# Nanobody substitutions against a DUF1617 family protein

The target was a DUF1617 family protein from Bacillaceae.

Target sequence: MNVSIKHAYLGQVTSLLFDLALKGKESRHRTRFIKLLTERSQDVEEQRKALAEEHAEKDSDGKPAVENEKYVIVDQQAFHDDYEELLNESFVIDGGDHQEMLKTIKRVLDECDKNFSGQEAVVYDYICEQFEGGDE

Starting nanobody, the binder, numbered sequentially along its chain: QVQLQESGGGLVQPGGSLRLSCAASGSDFLIYRMGWYRQAPGKQREQVATIVIVSLKKYADSVKGRFTISRDNAKNTVYLQMNSLKPEDTAVYYCNAIYFDKDDELRESWGQGTQVTVSS

Predicted starting complex, target first:
């Protein structure tokens, strides 16, 4: 089973899973899965910073110009396009050593009786779809 | 229990800036839900900002565009950058953590608070 999660959804999927009332093996596997998503999110943020630096105006020393603790972006549209591409890339979790965890999360999502509405329902549908494609 | 210690409060003029820090104990800081709350004299404590992972941030309407929450997972620290401060921002600011204990039950911890005063 392989599960693919777009970078844009890492935070919302993490928040949804965090709020589930689980115990025992289900809670341990949920916490392990959240840790993977959070570690990838840290990597994605490092990549965002590198993109921002690449697009930053340079000062007289050749260093990125900074205002209010943010890079001064020369071409906002170019940076936006690169960042959107990064957010549309996916974190792929290979079932290998994670197979039992992924099976647990799939079962938790399939058997979830929590009512979701609004944006939470969109996130729930999204993550459920990612586990449906991974039955290999 | 997770222990929280705030710092960075003080007196500042309107329009000024402050940066609050909150150091958290524990080995699982990466997965804590962190937040900043504030309480003015005679008022209820209110949520200012929360952060899940490095990128999922939420703000009270009264601070959007002026305050930024962030976290440094290597230092077990969460920050609140407060810009364009107004007298109405005067309050004690509290750090908050929601986390799973060793039995995987949700727990909540609060810091002692740090005073922010915005006055001429």
């Amino acid at each position: 089973m392989n599960v693919s999660i777009k970078h844009a959804y890492l935070g919302q999927v993490t928040s949804l899973l965090f709020d589930l009332a689980l115990k025992g093996k289900e809670s341990r596997h949920r916490t392990r899965f959240i840790k993977l998503l959070t570690e990838r999110s840290q990597d994605v943020e490092e990549q965002r910073k590198a993109l921002a630096e690449e697009h930053a105006e340079k000062d007289s020393d050749g260093k990125p110009a900074v205002e209010n603790e943010k890079y001064v972006i020369v071409d906002q549209q170019a940076f936006h396009d690169d960042y959107e591409e990064l957010l549309n890339e996916s974190f792929v979790i290979d079932g290998g050593d994670h197979q039992e965890m992924l099976k647990t999360i799939k079962r938790v999502l399939d058997e979830c009786d929590k009512n979701f509405s609004g944006q939470e329902a969109v996130v729930y549908d999204y993550i459920c779809e990612q586990f449906e494609g991974g039955d290999e | 229990q997770v222990q929280l210690q705030e710092s960075g409060g003080g007196l500042v003029q309107p329009g000024g800036s402050l940066r609050l820090s909150c150091a958290a104990s524990g080995s699982d800081f990466l997965i804590y839900r962190m937040g900043w709350y504030r309480q003015a004299p005679g008022k209820q404590r209110e949520q200012v900002a929360t952060i899940v992972i490095v990128s999922l941030k939420k703000y009270a309407d009264s601070v959007k565009g002026r305050f930024t929450i962030s976290r440094d997972n290597a230092k077990n620290t969460v920050y609140l950058q407060m810009n364009s401060l107004k007298p109405e921002d005067t309050a004690v600011y509290y750090c908050n953590a929601i986390y799973f204990d060793k039995d995987d039950e949700l727990r909540e911890s609060w810091g002692q608070g740090t005073q922010v005063t915005v006055s001429s």

All structures and outcomes here came from computational prediction, not laboratory measurement.

## I to D at position 53

For binding to the target, I to D at position 53 was predicted to be beneficial. In CDR2, I53 had rested against target L10, G11, T14, T38 and S41, whereas D53 touched only S41 and formed a hydrogen bond with it. This hydroxyl-rich patch apparently valued a polar partner over broader hydrophobic contact. The design became the template, the best so far and the basis for further substitutions.

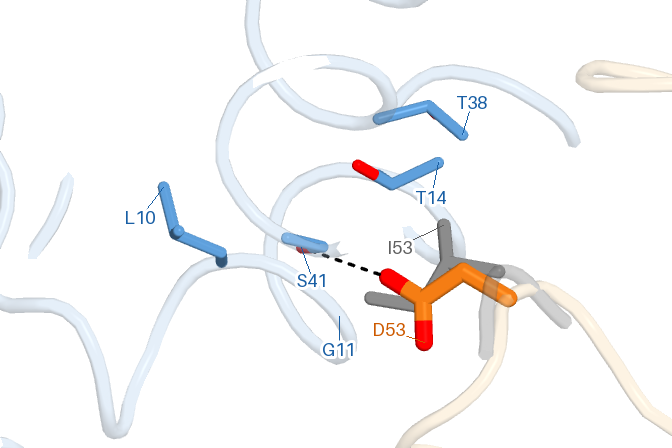
I to D at position 53, with the old side chain in gray, the new one in orange, and target L10, G11, T14, T38 and S41 in blue. Throughout, dashed lines are the polar contacts of just the one model drawn; only those that persist from model to model count as bonds in the text.

## R to K at position 33 and L to A at position 56

Taking on R to K at position 33 and L to A at position 56 produced essentially no change in predicted binding. In CDR1, K33 kept arginine's contact with target F18 and salt bridge to D19, but lost the hydrogen bond to S15. In CDR2, the shorter A56 retained target G11 and gave up Q12. New salt bridges from binder K58 to target D19 and E120 may have offset these losses. The template was unchanged.

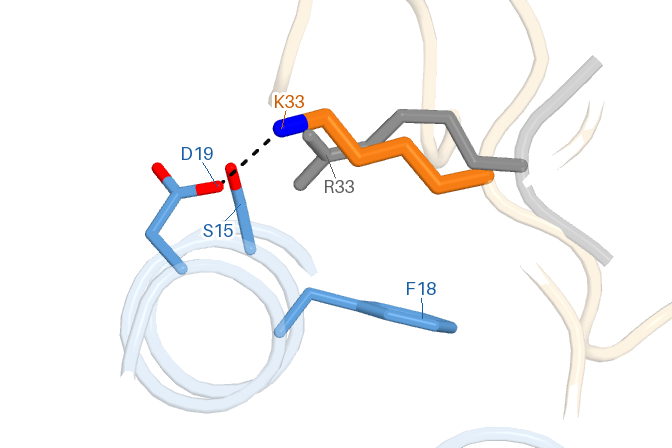
R to K at position 33, with target S15, F18 and D19.

## I to D at position 98

With I to D at position 98, modelled association was strongly disfavored relative to the template. In CDR3, I98 had lain against target F18, and with aspartate no reliable complex emerged. A charged group was probably a poor partner for that aromatic ring. Isoleucine was kept.

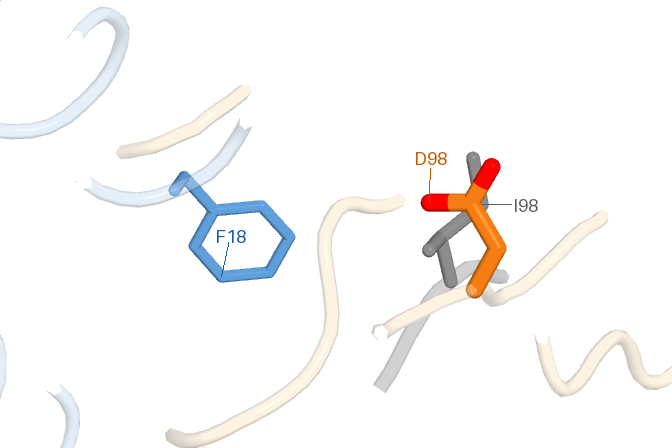
I to D at position 98, with target F18.

## I to T at position 31

The predicted affinity of the variant with I to T at position 31 stayed level with the template. This CDR1 isoleucine had touched target I34, K35 and T38, while the smaller threonine reached only K35. The lost contacts seemed to matter little, and the template was retained.

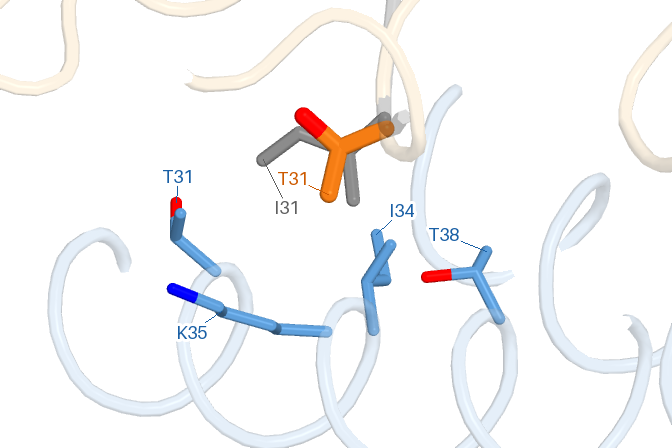
I to T at binder position 31, with target T31, I34, K35 and T38.

## L to H at position 30

L to H at position 30 was harmful to predicted binding. In CDR1, L30 had leaned on target T38 and E39, which histidine only grazed. Although binder F100 and D104 gained contacts, the flat, polar ring probably fitted this helical surface less well. Leucine was kept.

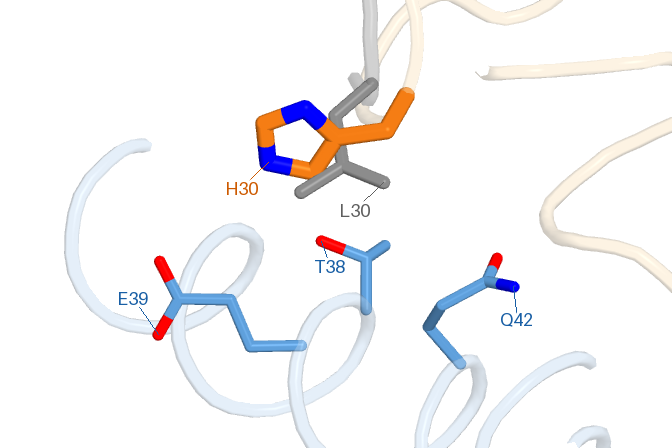
L to H at position 30, with target T38, E39 and Q42.

## D to L at position 53

When the binder took on D to L at position 53, the computed result was a loss of binding. Leucine recovered isoleucine's contacts with target L10, G11, T14, T38 and S41, but could not form a side-chain hydrogen bond to S41. Both hydrophobic residues thus trailed aspartate, supporting a preference for hydrogen bonding here. D53 remained.

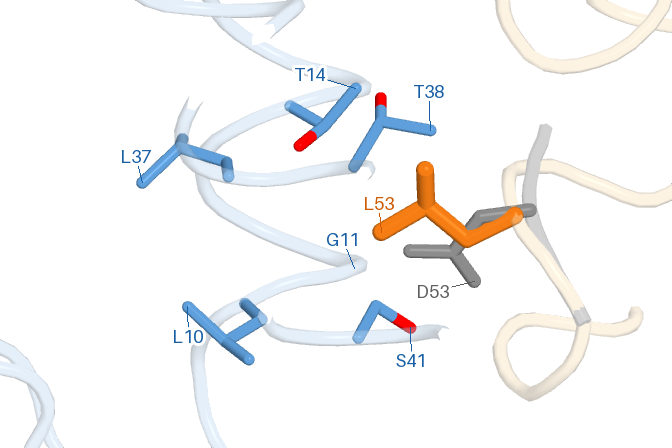
D to L at position 53, with target L10, G11, T14, L37, T38 and S41.

## Y to R at position 99

For the binder carrying Y to R at position 99, predicted association was strongly disfavored, and Y99 was kept. No dependable binding arrangement was found. The tyrosine had only brushed target F18, so its contacts did not explain the effect. It may instead have supported the shape of CDR3.

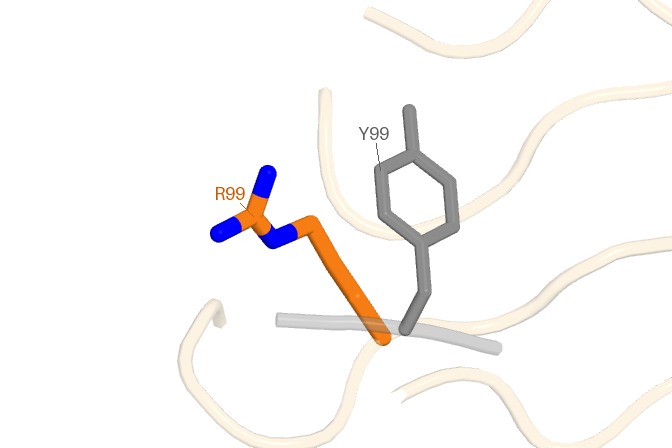
Y to R at position 99, with no target residue close enough to be drawn.

## V to D at position 52

With V to D at position 52, predicted affinity sank below the template. In CDR2, V52 had sat against target T14 and S15, whereas aspartate found no lasting partner. The binder shifted, and its I31 lost target I34 and K35 while gaining a backbone hydrogen bond to Q42. A charge was probably hard to accommodate so close to the helix. Valine stayed.

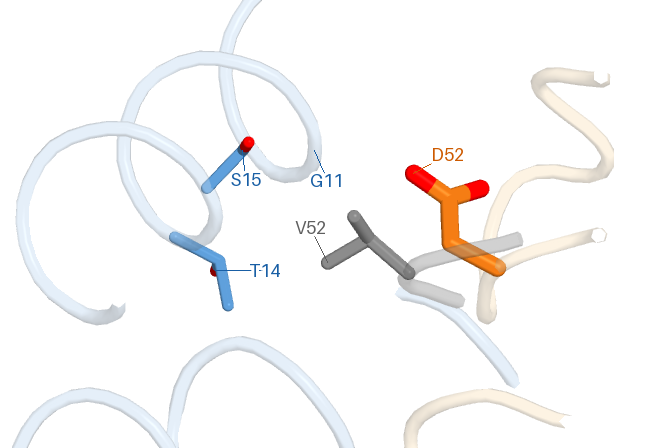
V to D at position 52, with target G11, T14 and S15.

## D to Q at position 53 and L to F at position 56

Together, D to Q at position 53 and L to F at position 56 were beneficial to modelled binding. Q53 exchanged the hydrogen bond to target S41 for bonds to T14 and the G11 backbone, and lay against T14, T38 and S41. F56 kept leucine's contacts with target G11 and Q12 and added S15, while binder K58 gained a salt bridge to target E120. A longer polar side chain and a broader ring could each have helped, but this design did not separate them. It became the template.

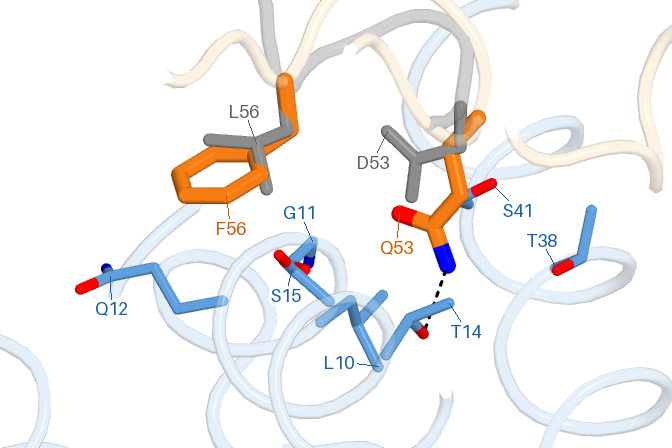
D to Q at position 53 and L to F at position 56, with target G11, Q12, T14, S15, T38 and S41.

## F to L at position 100

Taking on F to L at position 100 led to a loss of predicted binding. In CDR3, F100 had spanned target F18, T31 and I34. Leucine kept T31 and reached K35 but left both hydrophobic residues, suggesting that the larger aromatic side chain covered this patch better. F100 was retained.

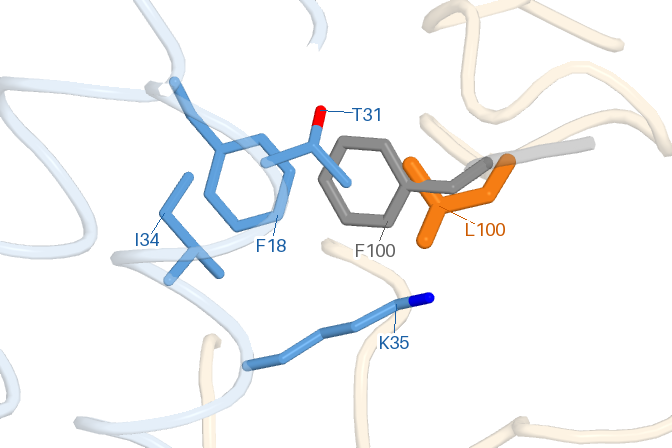
F to L at position 100, with target F18, T31, I34 and K35.

## D to N at position 104

With D to N at position 104, computed association was on par with the template. This CDR3 residue still touched target R28 and T31 and kept its backbone hydrogen bond to T31. Its salt bridge to target K35 became a hydrogen bond, so a neutral polar group appeared sufficient. The template was unchanged.

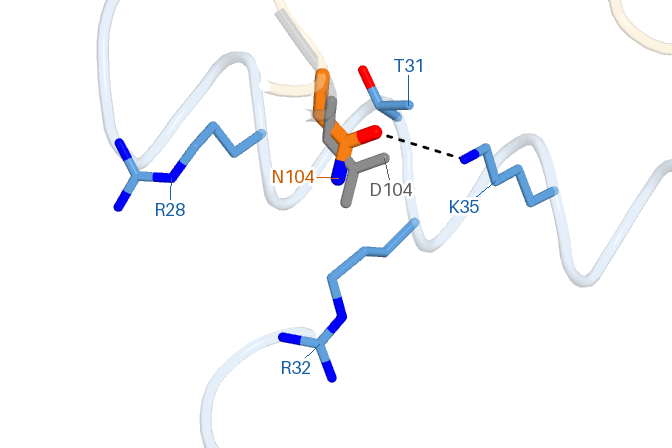
D to N at position 104, with target R28, T31, R32 and K35.

## V to Y at position 52 and L to T at position 106

The variant with V to Y at position 52 and L to T at position 106 fell below the template in predicted affinity. V52 had nestled against target G11, T14, S15 and F18, but tyrosine touched only S15. In CDR3, T106 lost leucine's faint contacts with target F18, S27 and R30. Tyrosine may have been too bulky, although either substitution could have been responsible. Neither was kept.

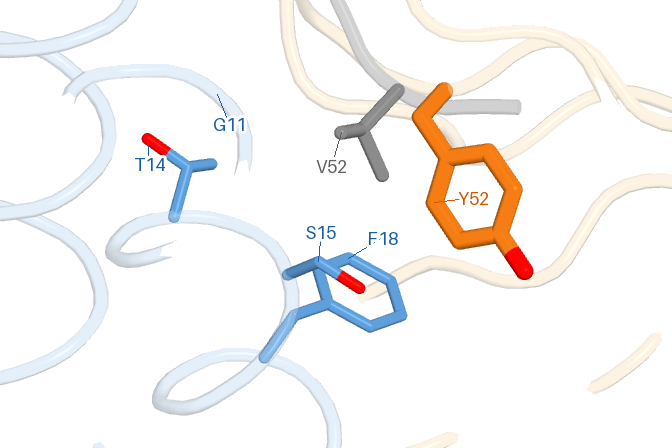
V to Y at position 52, with target G11, T14, S15 and F18.

## V to T at position 52

V to T at position 52 was predicted to be very harmful to binding. Valine's fit against target G11, T14, S15 and F18 gave way to no credible complex. Threonine is nearly the same shape, so its hydroxyl probably disfavored a site needing a nonpolar group. The contacts did not explain why the loss was so large. V52 remained.

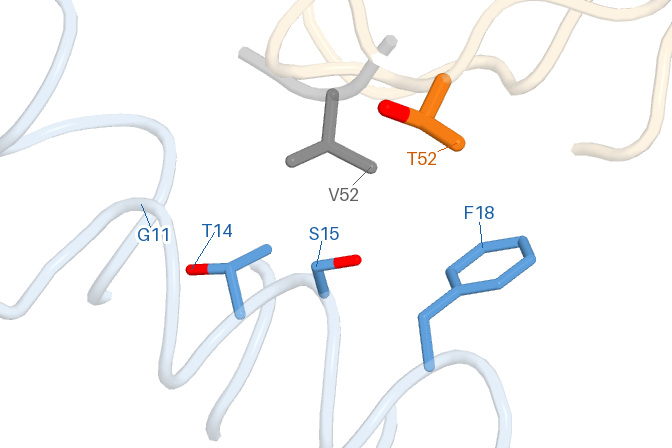
V to T at position 52, with target G11, T14, S15 and F18.

## K to S at position 58

When the binder took on K to S at position 58, modelled binding was essentially unchanged. In CDR2, K58 had formed salt bridges with target D19 and E120, and serine made no persistent contact. Either those bridges contributed little, or new contacts compensated, including a hydrogen bond from binder E105 to the target G24 backbone. The template was retained.

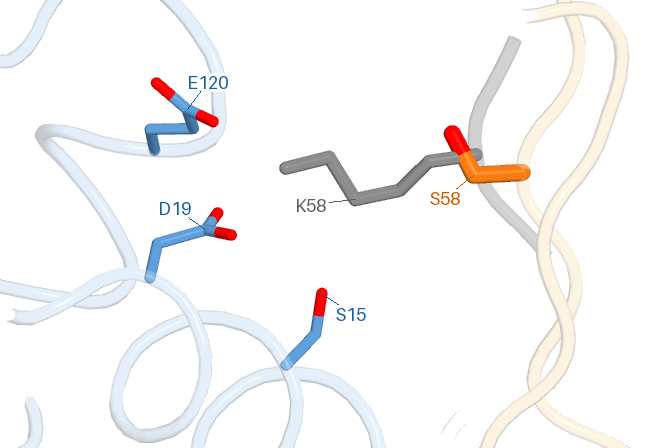
K to S at position 58, with target S15, D19 and E120.

## D to E at position 103

For the binder carrying D to E at position 103, predicted association matched the template. Both acidic side chains only skimmed target R28, suggesting that extra length offered little at this peripheral CDR3 position. D103 stayed.

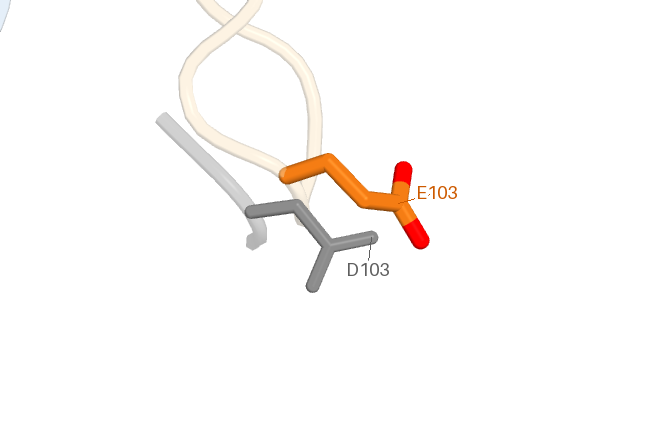
D to E at position 103, with no target residue close enough to be drawn.

## L to V at position 30 and V to A at position 52

With L to V at position 30 and V to A at position 52, computed affinity dropped below the template. V30 kept target Q42 but lost T38. A52 left target G11, S15 and F18 and scarcely reached T14. Both smaller side chains probably underfilled their sites, though their effects could not be separated. Neither was adopted.

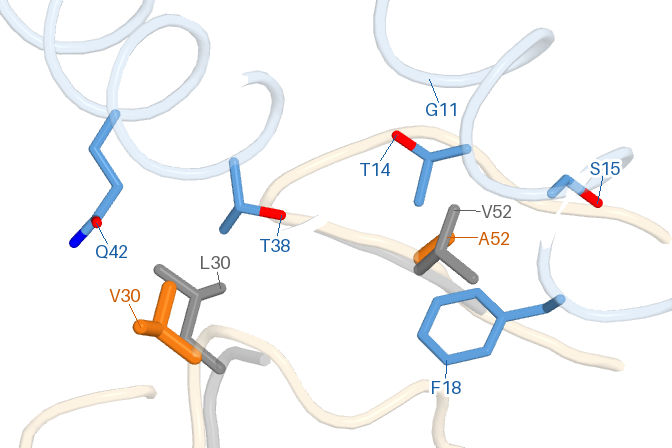
L to V at position 30 and V to A at position 52, with target G11, T14, S15, F18, T38 and Q42.

## Y to P at position 32

Y to P at position 32 was beneficial to predicted binding. In CDR1, tyrosine had only grazed target F18, whereas proline settled against F18 and T38. Binder L30 gained target K35 and E39, while binder R33 lost F18 and its salt bridge to D19, and Q53 lost its hydrogen bond to the G11 backbone. The compact, rigid ring may have reshaped the loop for a closer fit. This design became the template.

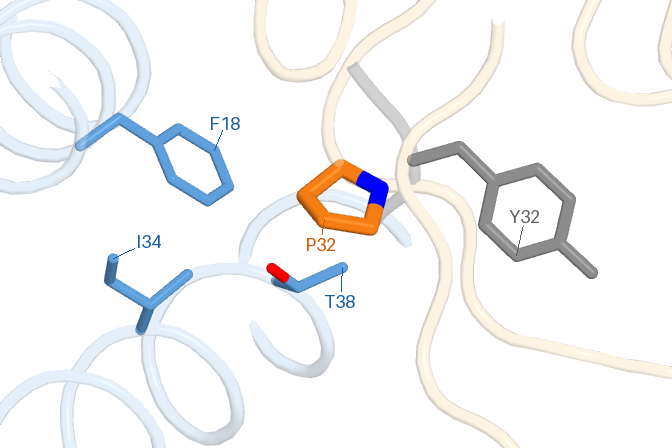
Y to P at position 32, with the old binder laid onto the new pose beside target F18, I34 and T38.

## Q to D at position 53

Taking on Q to D at position 53 resulted in a loss of predicted binding. Q53 had touched target G11, T14, T38 and S41 and formed hydrogen bonds with both threonines, while aspartate reached and bonded only to S41. With F56 held constant, this isolated glutamine's advantage, which probably came from combining hydrogen bonding with broad contact. Q53 was kept.

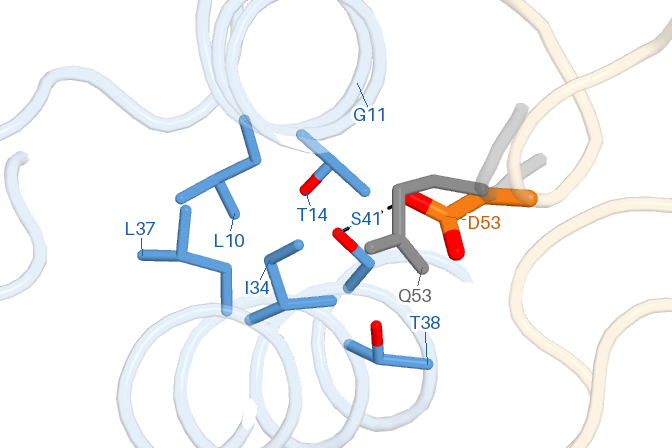
Q to D at position 53, with target G11, T14, T38 and S41.

## The best design

The best design carried Y to P at position 32, I to Q at position 53 and L to F at position 56. It was predicted to bind far better than the starting nanobody, with a confidently modelled interface.

Final sequence: QVQLQESGGGLVQPGGSLRLSCAASGSDFLIPRMGWYRQAPGKQREQVATIVQVSFKKYADSVKGRFTISRDNAKNTVYLQMNSLKPEDTAVYYCNAIYFDKDDELRESWGQGTQVTVSS

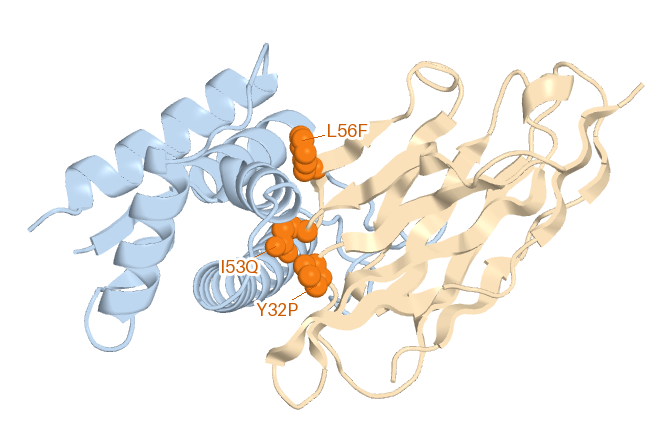
The final complex, with the target in pale blue, the binder in pale orange, and side chains differing from the start as orange spheres.

## What the predictions favored for this target

The predictions favored close, mostly nonpolar contact with the target helices spanning G11 to F18 and T31 to E45, with a polar residue between them. That residue was binder 53, best as a glutamine hydrogen bonding to target T14 and T38. Aspartate came next, ahead of isoleucine and leucine.

Beside it, binder 52 favored valine against target G11, T14 and S15. Target F18 was best met by binder I98 and P32, while binder L30 and F100 covered the helix around target K35. Binder F56 lay over target G11, Q12 and S15, although its own benefit was never isolated.

The substitutions to avoid were polar or charged residues at binder 52, aspartate at 98, arginine at 99, histidine at 30 and leucine at 100. Larger and smaller residues at 52 also fared worse, but only in paired substitutions. Binder positions 31, 58, 103 and 104 tolerated the replacements tried, as did 33 and 56 together, and no salt bridge that was removed proved essential to predicted binding.